Recognition of a Helical Surface on a DUF6455 Domain Protein by a Nanobody

The target is a DUF6455 domain-containing protein from Boseongicola, and the binder is a nanobody. All structures and binding outcomes described here are computed, not measured.

Target sequence: MSTTSKTAHHEQLLERMATRNGADLDLARQSGLIDGTEIVEALVACMGCSDAGGCKSRLDRDVPGFPDYCRNVSMIQRVEALTH

Starting nanobody sequence: QVQLVESGGGLVQPGGSLRLSCAASGFTIDYYVMAWFRQAPGKEREGVSWLSGGDGRPTYVDSVKDRFTISRHNANNTVYLQMNMLKPEDTAIYYCAALVYVVGGDGYYIDDYWGQGTQVTVSS

Computed backbone of the complex, before any changes:
Amino acid sequence: MSTTSKTAHHEQLLERMATRNGADLDLARQSGLIDGTEIVEALVACMGCSDAGGCKSRLDRDVPGFPDYCRNVSMIQRVEALTH
Amino acid sequence: QVQLVESGGGLVQPGGSLRLSCAASGFTIDYYVMAWFRQAPGKEREGVSWLSGGDGRPTYVDSVKDRFTISRHNANNTVYLQMNMLKPEDTAIYYCAALVYVVGGDGYYIDDYWGQGTQVTVSS
């Protein structure tokens, strides 16, 4: 039995960070620009993040951009560029 | 029923090696992102190394790059983590995980399965 609580926090952070920076990851997947495996890998990279609490705080306060420690900057920016 | 069972943990001296195994049952590992995570006392669980679903391309976090090697053996439905040049900071419980992207309704979710973990202790 899987426990979604182990990934749910970081799934939300990844989705929020991508959306805040102009990237719709599922739309990009639907469009063939990325695949679902790449989204899962982004989640795994995010779960090794050194400051998930700081990431959430920045998102809650609408601080633009990415924290210095975000491992998904390149993927998110690529998706944003390809879909705009 | 989906099950992941880790083995191969233990106590080693700095510079030593261990090989972890993760035997999967109830599904075939080919399409899942298969990952090793670790959790030190008082810290959050962190991804260490993972294999892409399908082609099995490995990724490593910087702290273990060139020391750890992840692999899978599809005939045995097993993932391995070869850990060389172990350091005290590698001390943690190591968990195997299987993750997959699932499309449902008007969106998606990521489904995840976890083993119970195997302890690795690196101490002089």
């Amino acid at each position: 039995m899987s426990t979604t609580s182990k990934t749910a926090h970081h799934e939300q952070l990844l989705e929020r960070m991508a959306t805040r920076n102009g990237a719709d990851l599922d739309l990009a997947r639907q469009s063939g620009l990325i695949d679902g495996t790449e989204i899962v890998e982004a989640l795994v990279a995010c779960m090794g993040c050194s400051d998930a609490g700081g990431c959430k705080s920045r998102l809650d306060r609408d601080v633009p951009g990415f924290p210095d420690y975000c491992r998904n900057v390149s993927m998110i920016q690529r998706v944003e560029a390809l879909t705009h | 029923q989906v099950q992941l069972v880790e083995s191969g943990g233990g106590l080693v001296q700095p510079g030593g090696s261990l090989r972890l195994s993760c035997a999967a049952s109830g599904f075939t590992i080919d399409y899942y992102v298969m990952a090793w995570f670790r959790q030190a006392p008082g810290k959050e669980r962190e991804g260490v190394s993972w294999l892409s679903g399908g082609d099995g391309r490995p990724t490593y976090v910087d702290s273990v790059k060139d020391r750890f090697t992840i692999s899978r053996h599809n005939a045995n439905n097993t993932v391995y983590l070869q850990m060389n040049m172990l350091k005290p900071e590698d001390t943690a419980i190591y968990y195997c995980a299987a993750l997959v992207y699932v499309v449902g309704g008007d969106g998606y979710y990521i489904d995840d399965y976890w083993g119970q973990g195997t302890q690795v202790t690196v101490s002089s």

Numbering runs sequentially along each chain as shown. Mutations are always in the nanobody.

The surface covered is mostly helical. Its center is a greasy strip of target residues I39, V40, L43, V44 and M47, with G36 and A45 beside it. Charges ring the strip: E11, D26, R29 and E41 on helices, K6 and R71 in loops. In the starting model, nanobody V33, F37, W50, L99 and I110 cover the strip, Y101 reaches toward D26 and R29, and D112 rests on the loop residue T7. Each variant below is compared with the parent, the best design so far.

1. The first variant combines I110K + D112A, both in CDR3. In the parent, I110 packs on target E11, V40 and L43, while D112 packs on T7. Relative to the parent, the pair is likely detrimental to binding the target, and the parent is kept. K110 has no lasting target contact, and A112 offers only a backbone hydrogen bond to T3. Y109 newly packs on E11, I39 and L43, but Y101 loses its hydrogen bond to D26. A plausible reason is that a charged lysine suits the greasy V40 and L43 poorly.

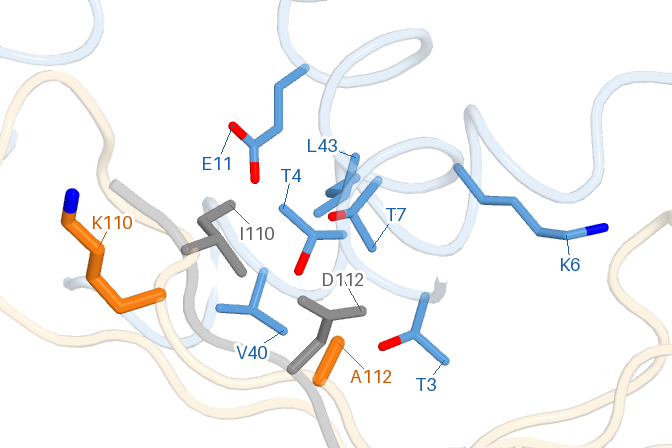
I110K and D112A near target residues K6, T7, E11, V40 and L43, with old side chains gray, new ones orange and the target's residues blue. The close-ups each come from a single predicted structure, whose polar contacts are dashed; the description keeps to bonds found in a majority of the models.

2. The next variant is V33Y + Y108R. V33, in CDR1, packs on target V40; Y108, in CDR3, packs on D26. With this pair, binding is predicted to weaken, and the parent stays. Y33 gains contacts, packing on T37, V40 and E41 and hydrogen-bonding to E41 and to the backbone of T37. R108 still packs on D26. Elsewhere, F37 loses V44 and Y101 loses its hydrogen bond to D26, so the new polar contacts may be bought at the expense of old ones.

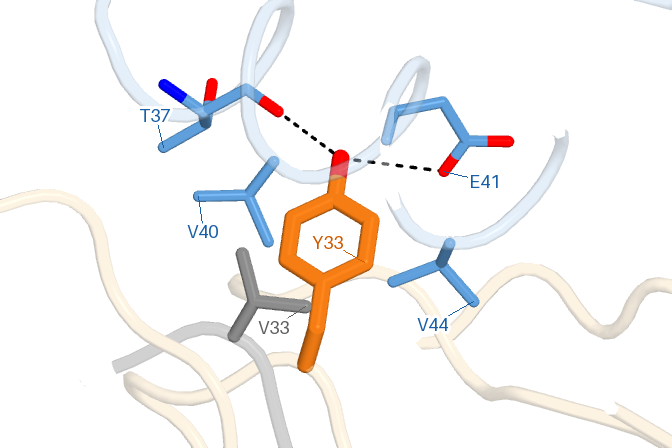
V33Y beside target residues T37, V40, E41 and V44.

3. Here the mutations are Y101D + G107L in CDR3. Y101 hydrogen-bonds to target D26 and R29 and packs on R29, G36 and I39; G107 has no steady contact. In silico, the pair should lower affinity for the target, so the parent is unchanged. D101 forms a salt bridge with R29 but keeps only G36 as a packing partner, and L107 touches nothing steadily. The likely cost is the lost packing, particularly on greasy I39, which a short acidic side chain cannot replace.

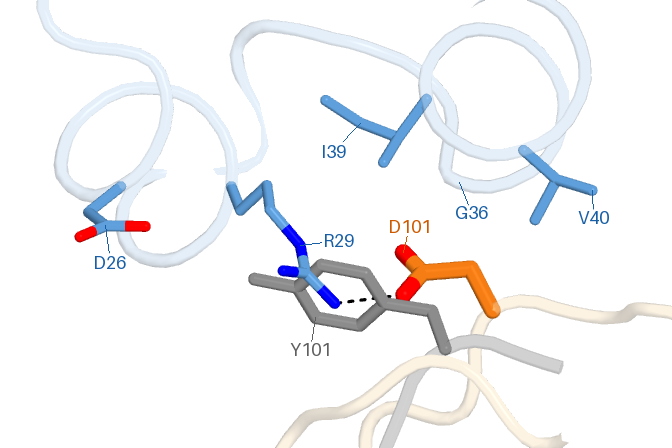
Y101D beside target residues D26, R29, G36, I39 and V40.

4. This variant carries L99Y + Y108F. L99 packs on target V44 and Y108 on D26. The pair is likely detrimental to binding relative to the parent, which is retained. Y99 spreads over V40, L43 and V44, F108 still packs on D26, V33 gains V44, and D112 gains a hydrogen bond to T7. Against this, F37 loses V44 and W114 loses K6. The contacts give no clear reason for the result.

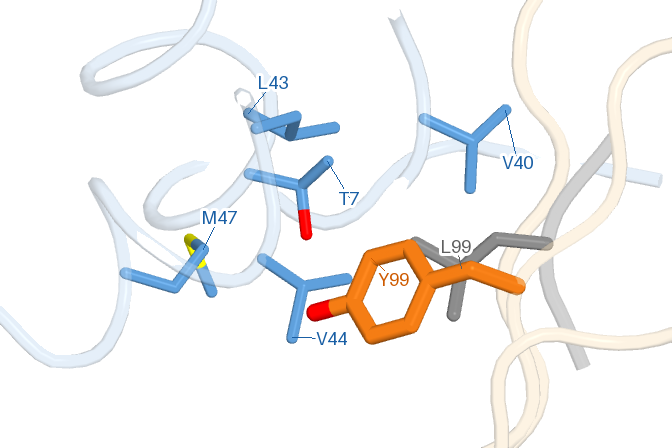
L99Y beside target residues V40, L43, V44 and M47.

5. Y101E + D112Y returns to two positions already seen. Y101 makes its hydrogen bonds to target D26 and R29 and packs on R29, G36 and I39; D112 packs on T7. With these mutations, binding is expected to weaken, and the parent remains. E101 pairs with R29 in a salt bridge and packs on R29 and G36, but not I39. Y112 packs on T7 and hydrogen-bonds to the backbone of T4. Y108 exchanges its packing on D26 for a hydrogen bond and also packs on R29, while F37 loses V44 and W114 loses K6. As with aspartate, the charge pairing at 101 does not seem to repay the lost greasy contact.

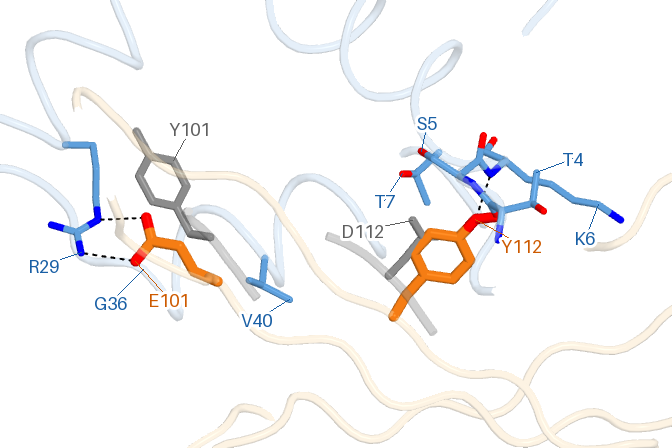
Y101E and D112Y with target residues T4, T7, R29, G36 and V40.

6. Y31D + D111E alters one CDR1 and one CDR3 residue, neither with a steady target contact in the parent. In silico, the pair should not alter affinity for the target, and the parent is kept. D31 and E111 also make no steady contact, which fits a result of little change.

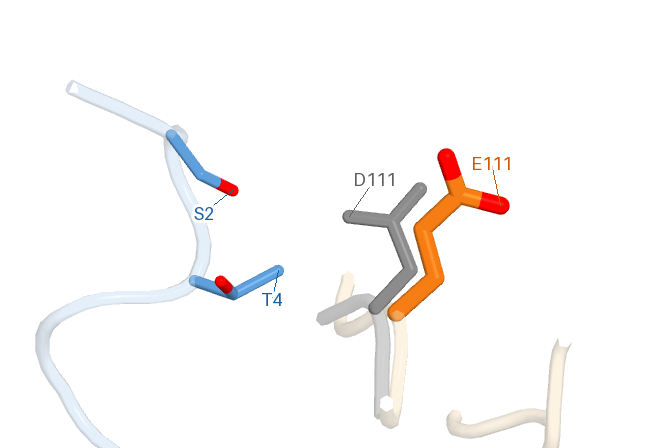
D111E, with target residues S2 and T4 nearby.

7. V103W + Y108K follows. V103 only grazes target R29, whereas Y108 packs on D26. The pair is likely detrimental to binding relative to the parent, which stands. W103 does no more than graze R29 despite its size. K108 keeps its packing on D26 and adds a salt bridge to it, yet Y101 loses its hydrogen bonds to both D26 and R29. One inference is that lysine competes with Y101 for D26, so that one polar contact replaces another.

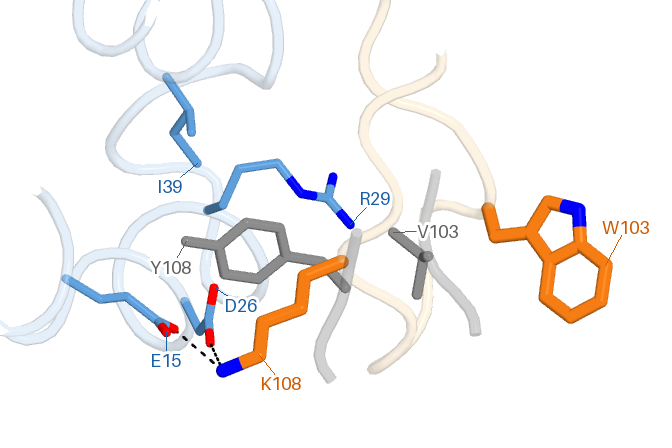
V103W and Y108K with target residues E15, D26, R29 and I39.

8. The mutations are I110F + D112R. I110 packs on target E11, V40 and L43, and D112 packs on T7. With both in place, binding is predicted to weaken, and the parent is not replaced. The contacts look richer: F110 keeps all three partners and adds I39, while R112 hydrogen-bonds to S5 and T7, packs on T7 and forms a salt bridge with E11. One possible penalty is the positive charge that R112 brings close to K6.

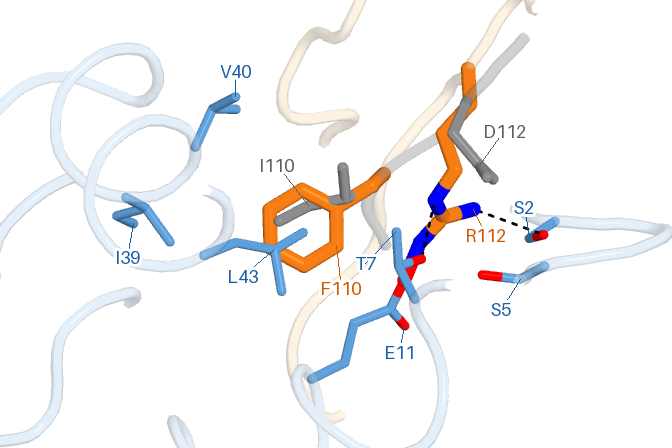
I110F and D112R with target residues S5, T7, E11, I39, V40 and L43.

9. G104I + Y109R changes two CDR3 residues that have no steady target contact. In silico, the pair should raise affinity for the target. Both mutations are carried forward, giving a parent with I104 and R109. Neither new side chain touches the target steadily, and R45 even loses its packing on K6. The contacts therefore do not explain the gain, and the two mutations cannot be credited separately.

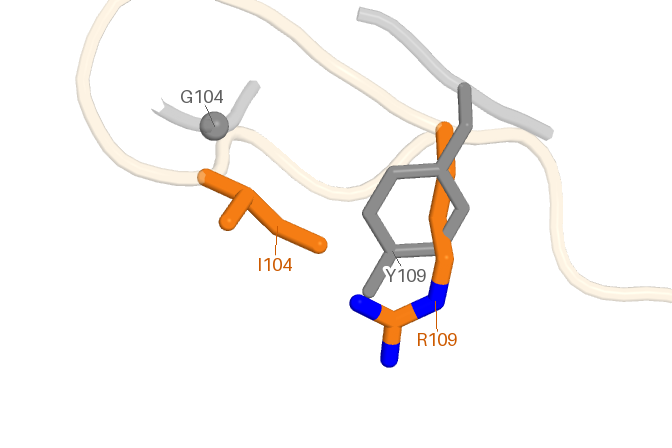
G104I and Y109R, with no target residue close enough to be drawn.

10. W50I + G53D lies in CDR2. In the current parent, W50 packs on target V44 and A45, and G53 grazes T37. The pair is likely neutral for binding relative to the parent, which is retained. I50 still packs on V44 and A45, and D53 packs on T37 and hydrogen-bonds to it. Meanwhile R57 loses its salt bridge with E41 and V61 its packing on R71. These gains and losses may roughly cancel.

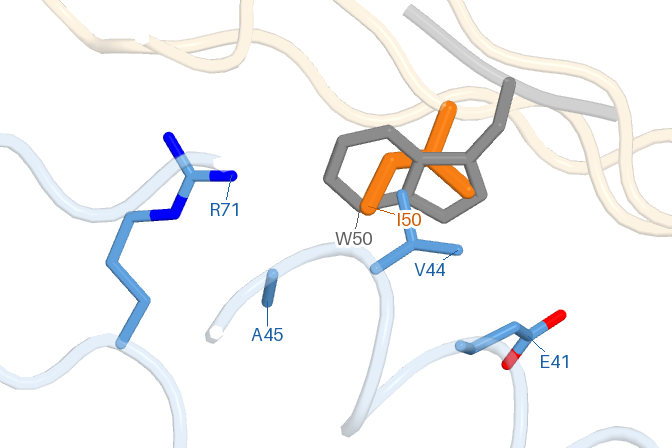
W50I beside target residues E41, V44, A45 and R71.

11. This variant joins S52R, in CDR2, with D106S, in CDR3. S52 hydrogen-bonds to target E41, and D106 grazes Q30. With the pair, binding is predicted to hold steady, and the parent stays. R52 forms salt bridges with D35 and E41 and packs on T37 and E41, S106 makes a backbone hydrogen bond to Q30, W50 gains a hydrogen bond to E41, and the backbone of G53 gains one to T37. Why so many added contacts bring no predicted gain is not clear from the model.

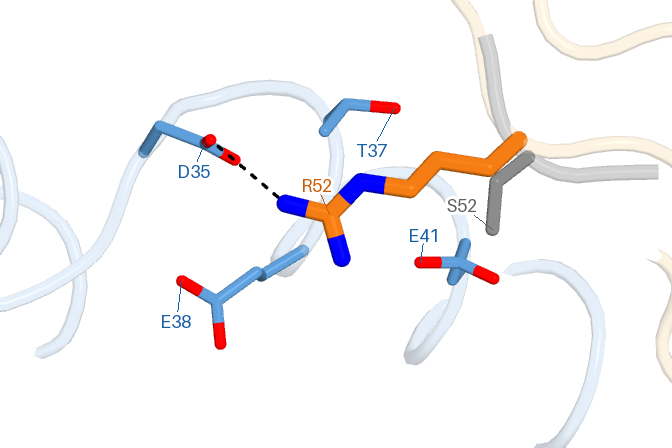
S52R beside target residues D35, T37, E38 and E41.

12. G53A + Y101L comes next. G53 grazes target T37, and Y101 in this parent packs on G36 and V40. In silico, the pair should raise affinity for the target, and both mutations pass into the parent. L101 packs on R29, G36 and I39, while A53 grazes T37 and E41. R45 regains its packing on K6, D106 gains a backbone hydrogen bond to Q30, and Y108 packs on I39. A greasy leucine plausibly suits the I39 side of the strip, though the share due to A53 is unknown.

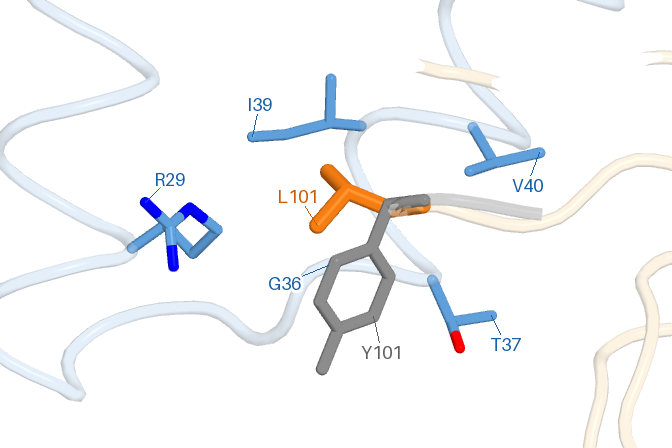
Y101L beside target residues R29, G36, T37, I39 and V40.

13. L101R + D106R places two arginines in CDR3. L101 packs on target R29, G36 and I39; the backbone of D106 hydrogen-bonds to Q30. The pair is likely strongly detrimental to binding relative to the parent, which is kept. R101 still packs on R29 and G36 but loses I39, and R106 makes a backbone hydrogen bond to R29 instead of Q30. R45 also loses K6. Repulsion between R101 and the like-charged R29 is a probable contributor.

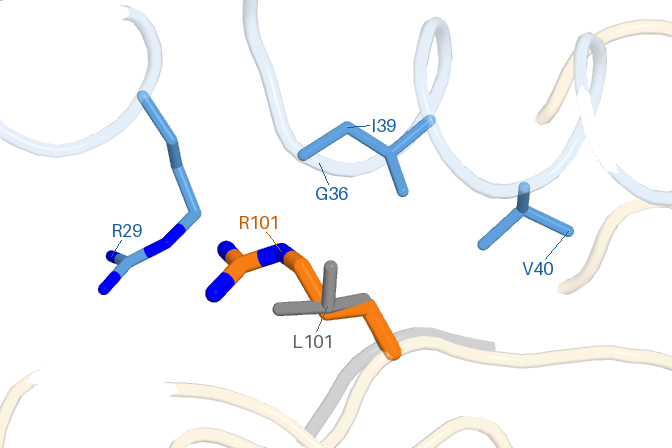
L101R beside target residues R29, G36, I39 and V40.

14. V33M + S52K is tested next. V33 packs on target V40 and E41, and S52 hydrogen-bonds to E41. With the pair, binding is expected to weaken, and the parent is unchanged. M33 keeps both partners and adds V44, but K52 only grazes T37 and E41, and E46 loses its packing on G48. The missing hydrogen bond to E41 may matter more than the extra reach of methionine.

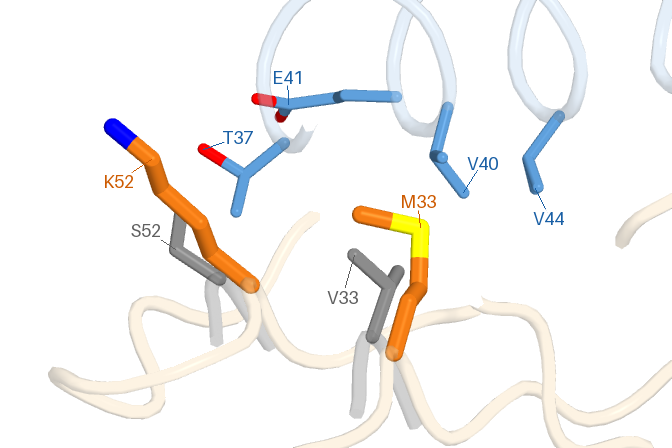
V33M and S52K with target residues T37, V40, E41 and V44.

15. L99D + D112A alters two CDR3 residues. L99 packs on target V40 and V44, and D112 on T7. In silico, the pair should lower affinity for the target by a large margin, so the parent stays. The model does not place this complex reliably, and no new contacts can be read from it. An acidic side chain facing greasy V40 and V44 is a likely problem, but the loss of D112 may contribute.

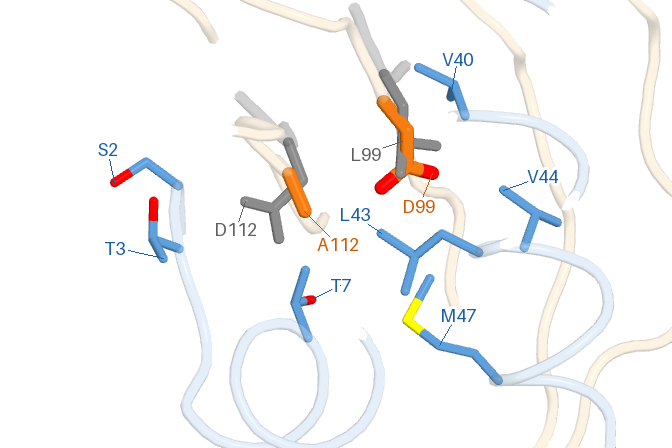
L99D and D112A with target residues T3, T7, V40, L43 and V44.

16. V33M + I110K pairs two mutations met before in other company. V33 packs on target V40 and E41, and I110 on E11, V40 and L43. The pair is likely strongly detrimental to binding relative to the parent, which is retained. Again the model gives no dependable placement from which to read contacts. A lysine charge set against V40 and L43 is the simplest suspect, though the pairing leaves this unproven.

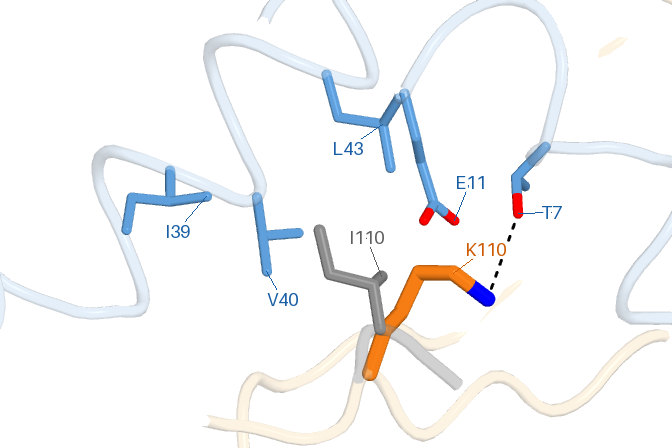
I110K beside target residues T7, E11, I39, V40 and L43.

17. A53Y + L101P revisits both positions from variant 12. A53 grazes target T37 and E41; L101 packs on R29, G36 and I39. With these mutations, binding is predicted to weaken, and the parent is kept. Y53 packs on T37 and makes a backbone hydrogen bond to E41, while P101 packs on G36, T37 and V40. Backbone hydrogen bonds also appear from G47 to M47 and from G107 to R29, and Y108 packs on R29, but E46 loses G48 and W50 loses E41. Proline's failure to cover I39 may be part of the cost.

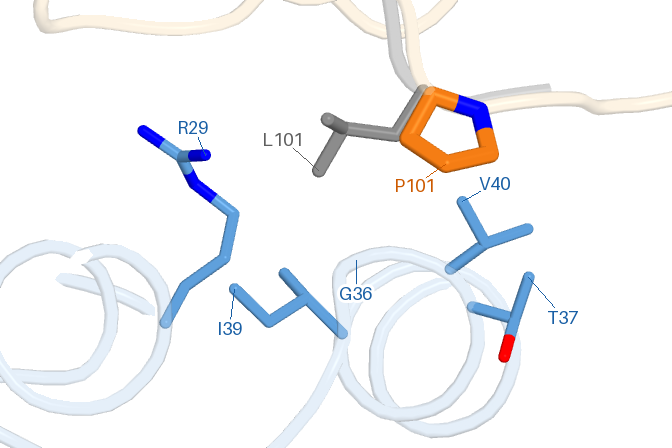
L101P beside target residues R29, G36, T37, I39 and V40.

18. D30S + D112E changes CDR1 and CDR3. D30 has no steady target contact, and D112 packs on T7. In silico, the pair should raise affinity for the target, and both mutations enter the parent. S30 still touches nothing steadily. E112 packs on S5 and T7, hydrogen-bonds to both, and also hydrogen-bonds to the backbone of K6 and T7. Some contacts disappear: E46 with G48, L99 with V44, and W114 with M47. The longer acid probably reaches the loop better while keeping a negative charge near K6, although D30S is not tested apart from it.

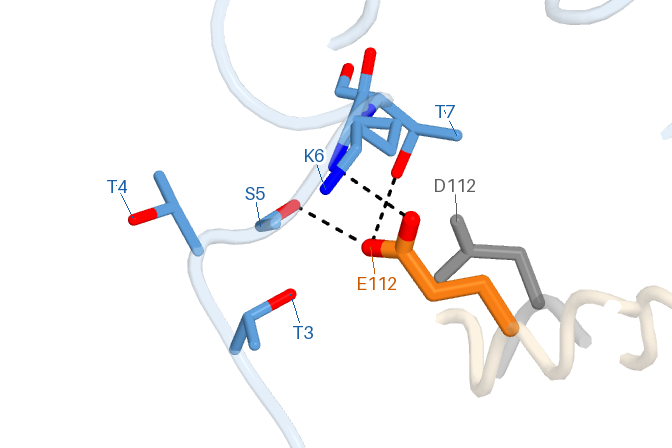
D112E beside target residues T3, T4, S5, K6 and T7.

19. The last variant is V100I + L101S. V100 grazes target V40, and L101 packs on R29, G36 and I39. The pair is likely detrimental to binding relative to the parent, which stands. I100 still only grazes V40. S101 hydrogen-bonds to R29 through both side chain and backbone and packs on G36, but I39 is lost. V33 gains T37, L99 gains V40 and V103 gains R29, whereas V61 loses R71, D106 loses Q30 and I110 loses V40. Small, polar serine probably cannot replace leucine's greasy contact.

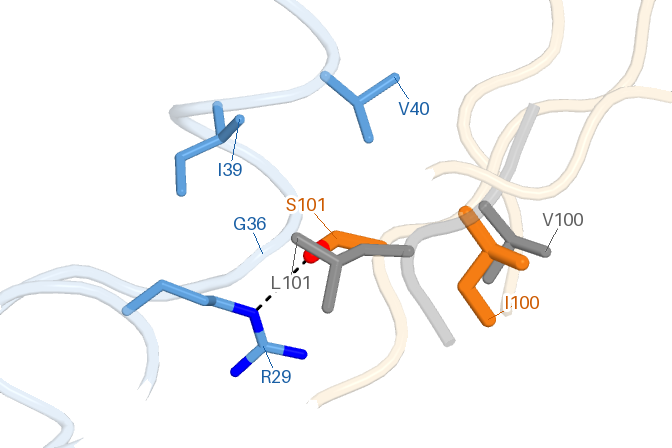
V100I and L101S with target residues R29, G36, I39 and V40.

The overall best design is variant 18, which differs from the start by D30S, G53A, Y101L, G104I, Y109R and D112E. It is predicted to bind far better than the starting nanobody.

Final nanobody sequence: QVQLVESGGGLVQPGGSLRLSCAASGFTISYYVMAWFRQAPGKEREGVSWLSAGDGRPTYVDSVKDRFTISRHNANNTVYLQMNMLKPEDTAIYYCAALVLVVIGDGYRIDEYWGQGTQVTVSS

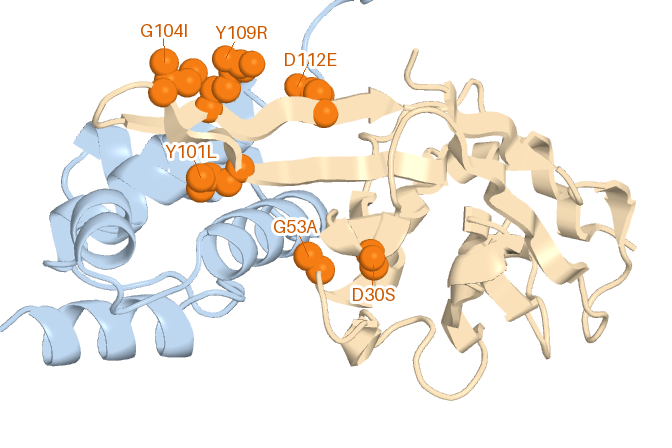
The whole final complex, with the target pale blue, the nanobody pale orange and the side chains that differ from the start shown as orange spheres.

What does this target want from a binder? The predictions favor a greasy core framed by well-placed polar contacts. At nanobody position 101, they favor leucine, which covers target G36 and I39 beside R29. Aspartate, glutamate, serine, arginine and proline all fare worse there, always alongside a second mutation, and none keeps the I39 contact. Hydrogen bonds or a salt bridge to R29 do not appear to make up for it.

Position 110 faces V40 and L43, where isoleucine is favored over lysine; phenylalanine also loses, but only in company with D112R. Valine at 33 and leucine at 99 likewise remain the best choices tried against the strip, with the same caution about paired mutations.

At 112, beside the S5 to T7 loop, the predictions favor an acid, and glutamate over aspartate. Alanine, tyrosine and arginine all appear in weaker variants. At 52, a partner for E41 seems useful: serine and arginine both provide one, while lysine, which only grazes E41, appears in a weaker variant. Y108, over D26, is best left alone on present evidence, since arginine, phenylalanine and lysine each accompany a predicted loss.

The main things to avoid are charge against the greasy strip and added positive charge near R29. Counting contacts is also a poor guide: several variants gain them without any predicted benefit, and I104 and R109 arrive with a predicted gain while touching nothing steadily.